The starting design is an antibody Fv that sits across several loops and a helix of its target, a UPF0033 domain-containing protein from Pyrobaculum. All structures and binding effects described here are computed predictions, not experimental findings.

Target: MSEAVLDEVRRVYVLDLRGYVCPYPQLATVRAMRKLPKGSVLEVITDNPPSCENVPAVARREGGLVEGVYEVERGVWKIVIRV

Starting design: VH: QVQLQQSDAELVKPGASVKISCKASGYTFTKYIIHWVKQKPEQGLEWIGYIFPRNDIIKYNEKFKGKATLTADKSSSTAYMQLNSLTSEDSAVYFCKMNNYDYWGQGTTLTVSS VL: DIVMTQSQKFMSTSLGNRVSVTCKASQNVHNALAWFQQKPGQSPKTLIYSATKRDSGVPDRFTGSGSGTDFTLTINNVQSEDLAEYFCQQQWYYQRTFGGGTKLEIK

The predicted pose of the binder on its target:
């Protein structure tokens, strides 16, 4: 399963899930959140439109704060989660 | 400049196979999925499937499982679609397309004639 | 499969008029809906993505609206270059499906 990678310059963890479709983005996000220290920022990158609703939903259920869902390129979204 | 250059038109007999190519340039080939779409003049557009060259994730429309095989060659930045067991119903224009909304190839006309 | 229905296969209008092309999904597709324009002899081109957002370079006379199951592409002040076929596509389910298309003729 895809792993979050630390961006040391920005001090955020990046989980790049482009190419994956449901339910993989939700599962990978929950798994990453459980591995990360509380207070960490996790950025989930997706090109799967349903993930813009489903990833925030599972992140909130997991106790995370969804700080935003941003379209960073046409059809590519970044979901920002504080663990 | 992003470009998707498809292989030339094909005229083939029923029962044969064909392999259509889609060469990408102007961007990092492994960054975006490549979709394949079928268009028949009287029936509009059908989605065949996609391939993500980064890690060879492939998804097919169930209608095209067994008919189409998608591959990608990272070293040549080229996506391929093989169509097997051709019939007249496979006669169409086939497009490759970068990502969900972005650039389309010019199309490849396939004619299957007896 | 999610069926996308464009109930009007052909539409005819005059220059300067307003036309609406409709697209209905058999299930909720939220805002994951795109509109494509295909002029004769050309590849399709994106007009609208995410139901309402215009693609780069698309004139503002093209407007997308709707969500869930009912979607509309509105063309205001129709121009001669709008002679084309218009397709919707849902992108909520990975098995993408297109509407049957609507051909717009200009009198």
């Amino acid at each position: 399963m895809s792993e979050a990678v630390l961006d040391e310059v920005r001090r955020v963890y990046v989980l790049d899930l482009r190419g994956y479709v449901c339910p993989y983005p939700q599962l990978a996000t929950v798994r990453a959140m459980r591995k990360l220290p509380k207070g960490s920022v996790l950025e989930v990158i997706t090109d799967n439109p349903p993930s813009c609703e489903n990833v925030p939903a599972v992140a909130r259920r997991e106790g995370g704060l969804v700080e935003g869902v941003y379209e960073v390129e046409r059809g590519v979204w970044k979901i920002v989660i504080r663990v | 400049q992003v470009q998707l250059q498809q292989s030339d038109a094909e005229l083939v007999k029923p029962g044969a196979s064909v392999k259509i190519s889609c060469k990408a340039s102007g961007y990092t080939f492994t960054k975006y999925i490549i979709h394949w779409v079928k268009q028949k003049p009287e029936q509009g557009l059908e989605w065949i499937g996609y391939i993500f060259p980064r890690n060879d994730i492939i998804k097919y429309n169930e209608k095209f499982k067994g008919k189409a095989t998608l591959t990608a060659d990272k070293s040549s930045s080229t996506a391929y679609m093989q169509l097997n067991s051709l019939t007249s119903e496979d006669s169409a224009v086939y497009f490759c397309k970068m990502n969900n909304y972005d650039y389309w190839g010019q199309g490849t006309t396939l004619t299957v004639s007896s | 499969d999610i069926v996308m229905t464009q109930s009007q296969k052909f539409m005819s209008t005059s220059l300067g008029n307003r036309v609406s092309v409709t697209c209905k999904a058999s299930q909720n597709v939220h805002n994951a809906l795109a509109w494509f324009q295909q002029k004769p002899g050309q590849s399709p081109k994106t007009l609208i993505y995410s139901a309402t957002k215009r693609d780069s370079g698309v004139p503002d006379r093209f407007t997308g609206s709707g969500s869930g199951t009912d979607f509309t592409l509105t063309i205001n002040n129709v121009q001669s270059e709008d002679l084309a076929e218009y397709f919707c596509q849902q992108q909520w389910y990975y098995q993408r499906t297109f509407g049957g298309g609507t051909k717009l003729e200009i009198k």

Binder residues are marked HC (heavy chain) or LC (light chain) and numbered sequentially along each chain, not by an antibody scheme. CDR-H2 covers the target loop from Arg18 to Val21, and CDR-H1 meets target Glu73. CDR-H3 and the light chain gather around target Arg74, while CDR-L1 and CDR-L3 face the target helix bearing Pro49, Pro50 and Glu53. This design is the first running best.

The HC I57Q variant is one to drop, as it is predicted to bind worse. HC Ile57 in CDR-H2 rests against target Gly19 and Tyr20, whereas the glutamine design cannot be placed reliably. A polar amide is probably a poor substitute for a branched hydrocarbon on this patch.

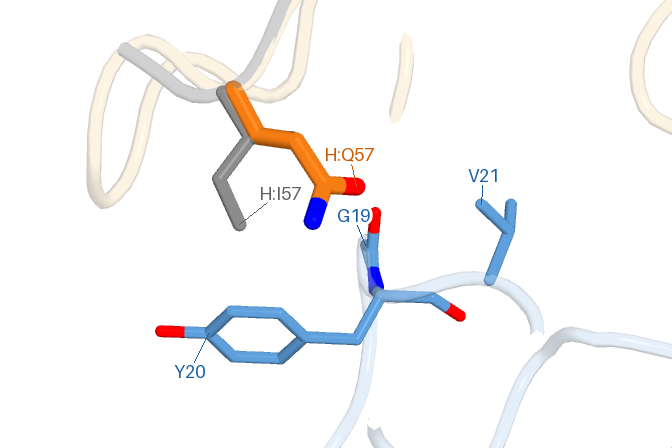
HC I57Q overlaid on the earlier pose near target Gly19, Tyr20 and Val21, with the old side chain gray, the new one orange and target residues blue. The close-ups each come from a single predicted structure, whose polar contacts are dashed; the text follows the consensus of the predictions, so the two can differ.

If HC Y32N is introduced, the predicted verdict for binding is impairment. HC Tyr32 in CDR-H1 both lies against target Glu73 and hydrogen-bonds to it. The variant's pose is uncertain, but asparagine is plausibly too short to do both jobs.

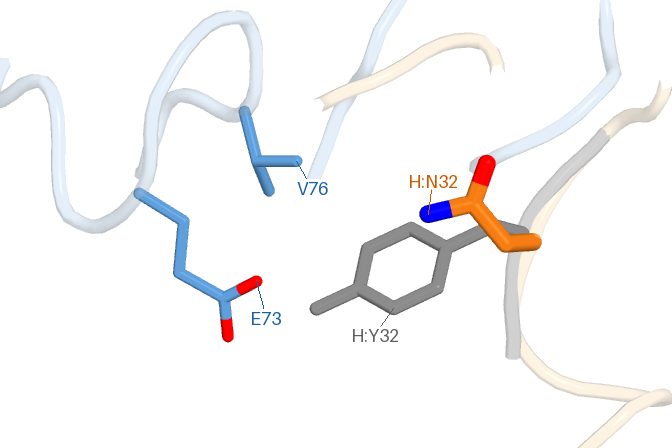
HC Y32N overlaid on the earlier pose, with target Glu73 and Val76.

Computed against the running best, HC Y50E is negative for binding. HC Tyr50 in CDR-H2 hydrogen-bonds to the backbone of target Gly19, and no dependable pose emerges with glutamate. Exchanging a neutral aromatic side chain for a carboxylate may lose that bond and add a desolvation cost.

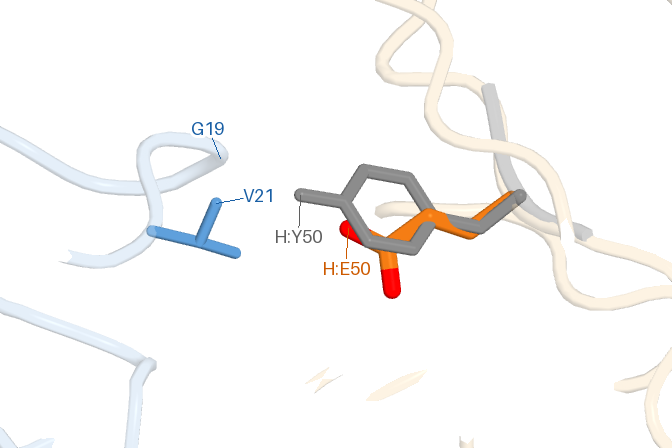
HC Y50E overlaid on the earlier pose, with target Gly19 and Val21.

Predicted affinity for HC Y101I is compromised. HC Tyr101 in CDR-H3 lies against target Arg74, and a flat ring is generally a better partner for arginine than a branched aliphatic group. That may explain the loss, although the isoleucine's contacts remain unresolved.

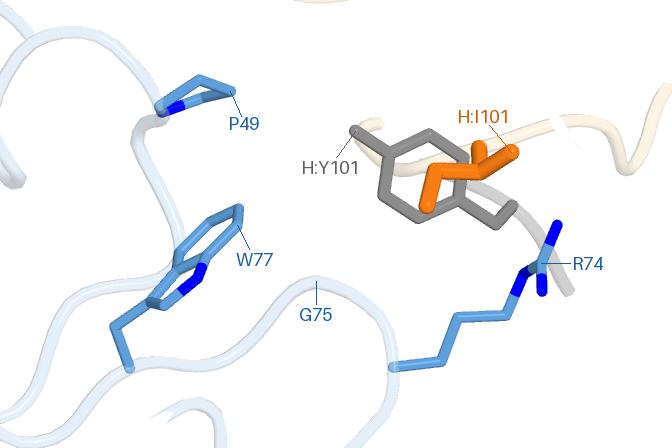
HC Y101I with target Pro49, Arg74, Gly75 and Trp77.

The LC Y49P variant is set aside, with weaker modelled binding. LC Tyr49 is a framework residue, yet it too leans on target Arg74. The proline design has no well-defined placement; it lacks the ring and may also distort the strand leading into CDR-L2.

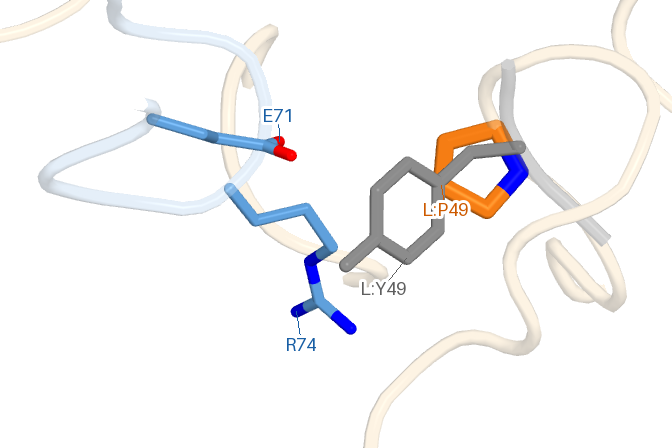
LC Y49P overlaid on the earlier pose, with target Glu71 and Arg74.

With HC D102Y introduced, binding is expected to suffer. HC Asp102 in CDR-H3 only grazes target Arg74, and the variant's pose is unsettled, so contacts explain little. A negative charge near the arginine may be useful, or tyrosine may be too bulky.

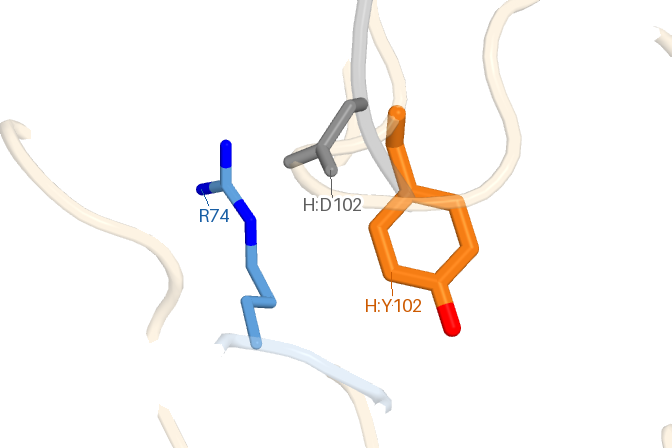
HC D102Y overlaid on the earlier pose, with target Arg74.

Against the running best, the computed outcome of HC N55I is negative. HC Asn55 in CDR-H2 hydrogen-bonds to target Tyr20. An isoleucine side chain cannot make such a bond, which is a likely cause, though this design yields no trustworthy geometry.

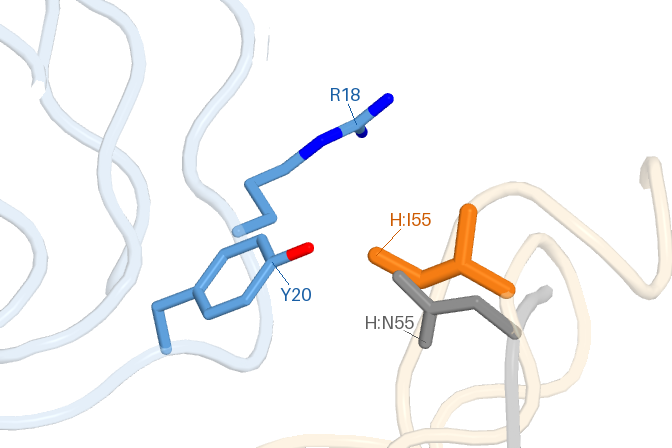
HC N55I with target Arg18 and Tyr20.

For LC Q95P, predicted affinity is improved. Neither glutamine nor proline at this CDR-L3 position keeps a lasting contact with the target. Elsewhere, packing is lost between LC Ala32 and target Pro49, and between LC Asp55 and target Arg74. The contacts therefore do not explain the gain; proline may stiffen the loop in a useful shape. This design becomes the running best.

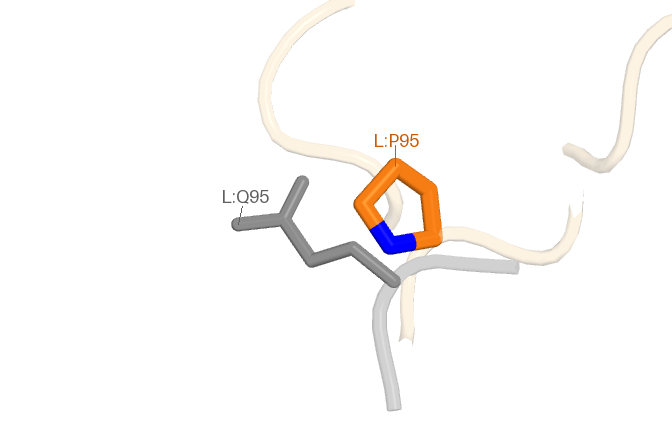
LC Q95P, with no target residue near enough to be drawn.

The HC Y50L variant is discarded, being predicted to bind far worse. Leucine offers hydrophobic bulk but no hydroxyl for the bond to the target Gly19 backbone, and the design finds no convincing pose. Together with the glutamate result, this suggests a need for tyrosine's particular shape and bonding.

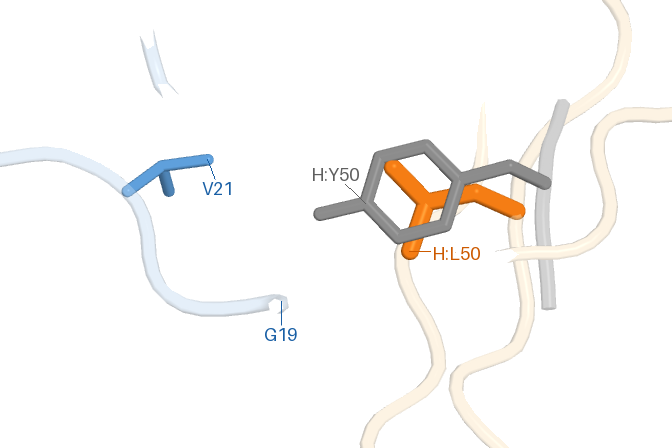
HC Y50L with target Gly19 and Val21.

If HC I33K is introduced, the predicted verdict is a large improvement. HC Ile33 in CDR-H1 merely brushes target Gly19 and Asp47, whereas lysine forms a salt bridge with Asp47. HC Asn55 also gains a hydrogen bond to the backbone of target Arg18. Two links disappear: the salt bridge from HC Lys31 to target Glu73 and the hydrogen bond from LC His30 to target Glu53. Giving the aspartate a charged partner in place of a nonpolar neighbour appears to outweigh both, and the mutation is carried forward.

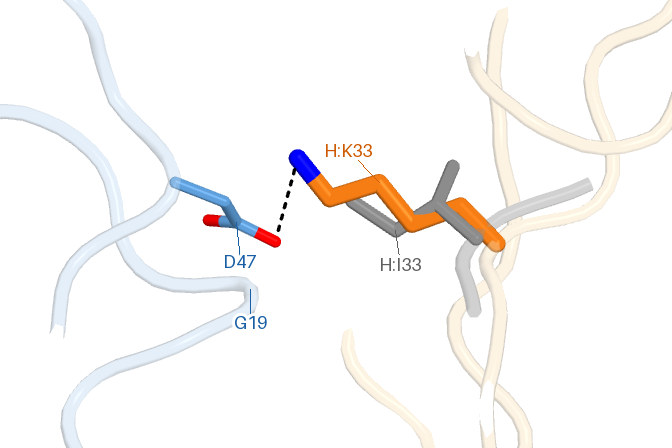
HC I33K with target Gly19 and Asp47.

Computed against the running best, LC W92Y is positive for binding and is retained. LC Trp92 in CDR-L3 covers target Pro49, Pro50 and Glu53, while tyrosine keeps only the two prolines. Aromatic faces pair well with proline rings, and the smaller ring may fit more comfortably, but the contacts alone do not account for the gain.

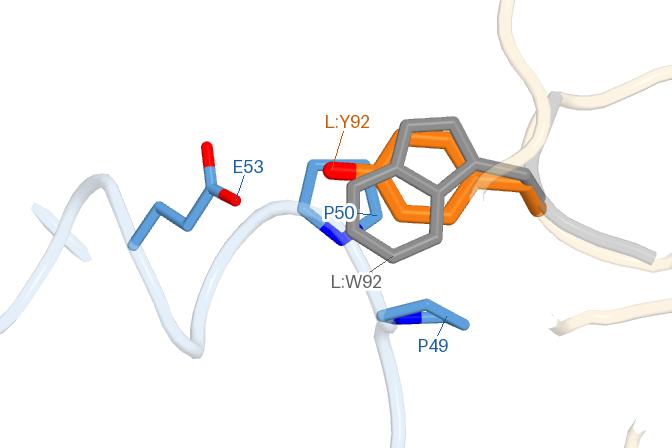
LC W92Y with target Pro49, Pro50 and Glu53.

For HC I57V combined with LC A32F, D55E and Y93D, modelled affinity is improved. HC Val57 preserves the packing against target Gly19 and Tyr20, and LC Glu55 preserves the salt bridge to target Arg74. LC Phe32 reaches target Pro49 and Trp77, where alanine had no stable contact left. LC Asp93 skims target Pro50, replacing a tyrosine with no persistent partner, while HC Tyr101 loses packing against target Glu73. The new phenylalanine contacts are a plausible contribution, but no single mutation can be credited. All four enter the running best.

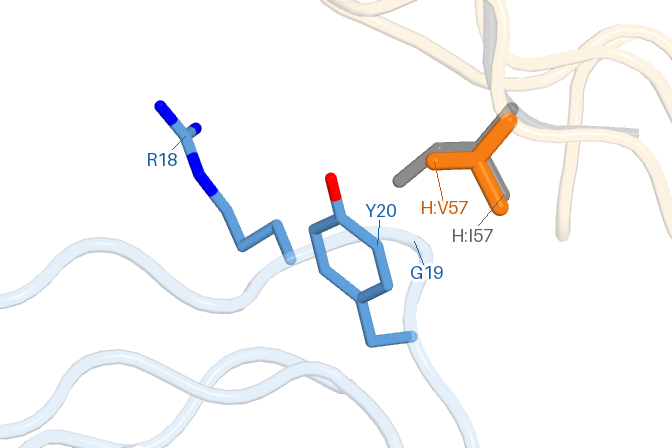
HC I57V with target Arg18, Gly19 and Tyr20.

The HC V57E variant is one to drop, with far weaker predicted binding. Glutamate lies against target Gly19 and Tyr20 just as valine does, so chemistry is the likely cause. In line with the glutamine result, this patch seems to disfavor polar groups, and partly burying a charge would be costly.

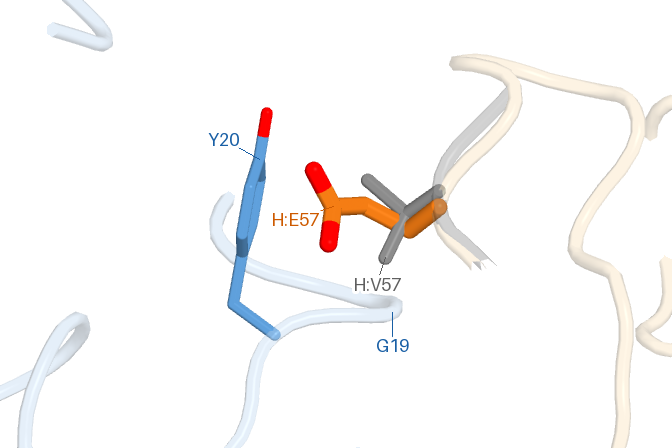
HC V57E with target Gly19 and Tyr20.

If HC V57I is introduced, binding is expected to stay about the same. The restored isoleucine touches the same target residues, Gly19 and Tyr20. Valine stays, but either branched hydrocarbon serves, which suggests that the gain from the four combined mutations comes from the light chain.

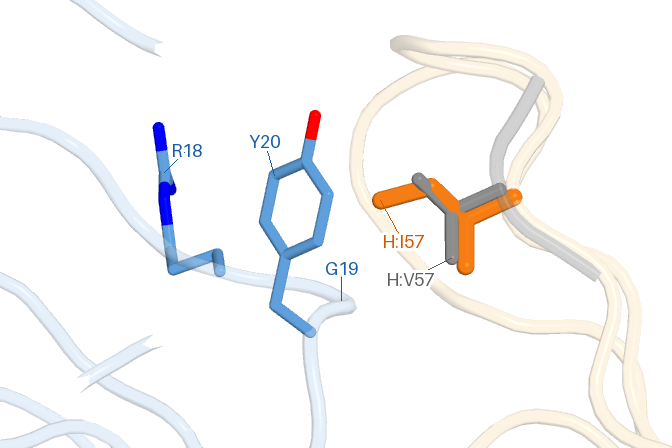
HC V57I with target Arg18, Gly19 and Tyr20.

Computed against the running best, HC Y32W, K33N and Y101F together with LC Y92F are negative for binding. HC Trp32 settles against target Val76, giving up tyrosine's packing and hydrogen bond with target Glu73. HC Asn33 loses the salt bridge and only grazes target Gly19 and Asp47. HC Phe101 still meets target Arg74 but lacks the hydrogen bond that tyrosine now makes to Glu73, while LC Phe92 keeps both target prolines. The lost polar links probably explain the decline, although their shares cannot be separated, and none of these mutations is kept.

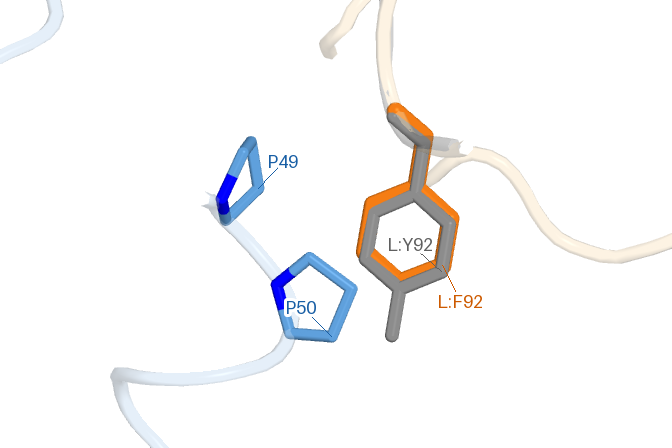
LC Y92F with target Pro49 and Pro50.

Predicted affinity for LC H30K is essentially unaltered. LC His30 in CDR-L1 by now has only a glancing contact with target Glu53, and lysine turns it into a salt bridge. The attraction may just repay the cost of desolvating and ordering a flexible side chain. Histidine remains in the running best.

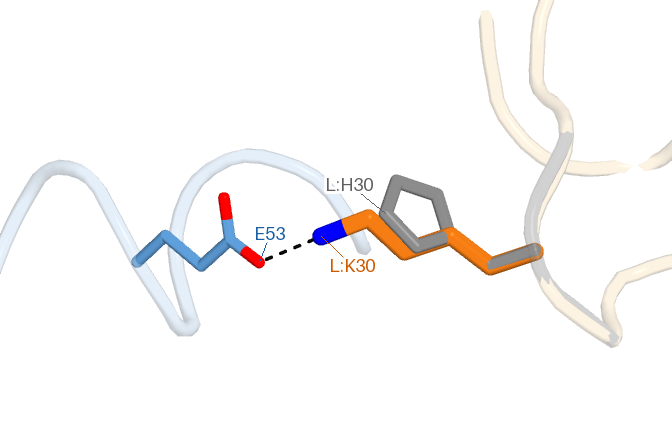
LC H30K with target Glu53.

The HC Y50S variant is rejected, as it is modelled to bind worse. Serine has a hydroxyl but makes no steady contact, apparently being too short to reach the backbone of target Gly19. HC Phe52 also loses its packing against that glycine, and a new hydrogen bond from HC Asn100 to the backbone of target Arg74 does not compensate.

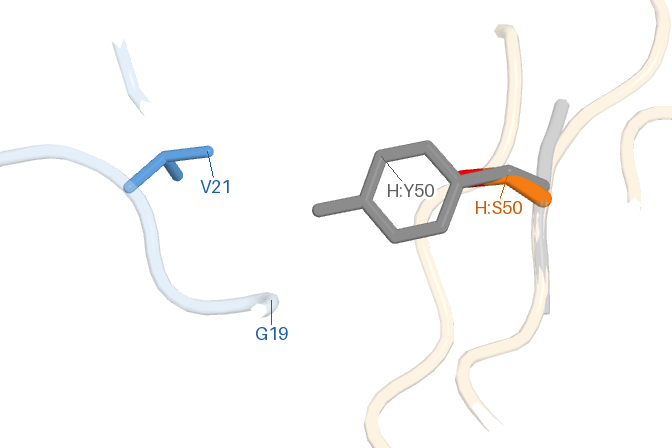
HC Y50S with target Gly19 and Val21.

The best design overall carries HC I33K and I57V with LC A32F, D55E, W92Y, Y93D and Q95P. It is predicted to bind far better than the starting design, and its interface is modelled with confidence.

Final design: VH: QVQLQQSDAELVKPGASVKISCKASGYTFTKYKIHWVKQKPEQGLEWIGYIFPRNDVIKYNEKFKGKATLTADKSSSTAYMQLNSLTSEDSAVYFCKMNNYDYWGQGTTLTVSS VL: DIVMTQSQKFMSTSLGNRVSVTCKASQNVHNFLAWFQQKPGQSPKTLIYSATKRESGVPDRFTGSGSGTDFTLTINNVQSEDLAEYFCQQQYDYPRTFGGGTKLEIK

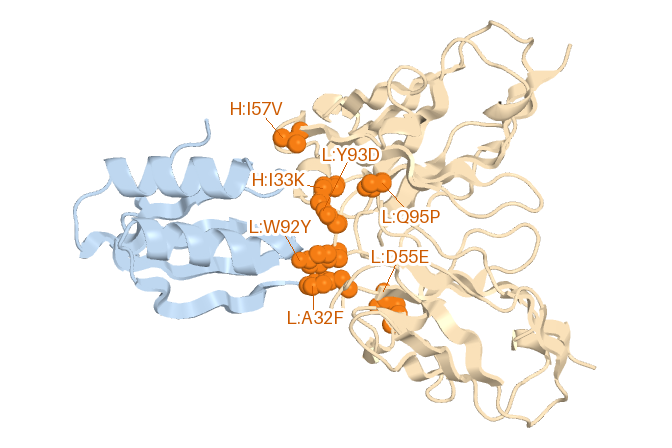
The whole final complex, with the target pale blue, the binder pale orange and side chains that differ from the start as orange spheres.

Against this target, the predictions favor a lysine at HC 33 to pair with target Asp47. Along the target loop from Arg18 to Val21, they favor tyrosine at HC 50, a hydrogen-bonding side chain such as asparagine at HC 55, and valine or isoleucine at HC 57. Target Glu73 and Arg74 are served by tyrosines at HC 32, HC 101 and LC 49, with an acidic residue at LC 55 and aspartate retained at HC 102. The target's helical prolines suit aromatic rings, namely tyrosine at LC 92 and possibly phenylalanine at LC 32, while proline at LC 95 appears to help indirectly.

The predictions disfavor polar or acidic side chains at HC 57, non-aromatic replacements for the tyrosines at HC 32, HC 50, HC 101 and LC 49, and the removal of several polar links at once. An added salt bridge is not automatically a gain: the one to target Asp47 accompanies a large predicted improvement, while the one to target Glu53 makes little difference.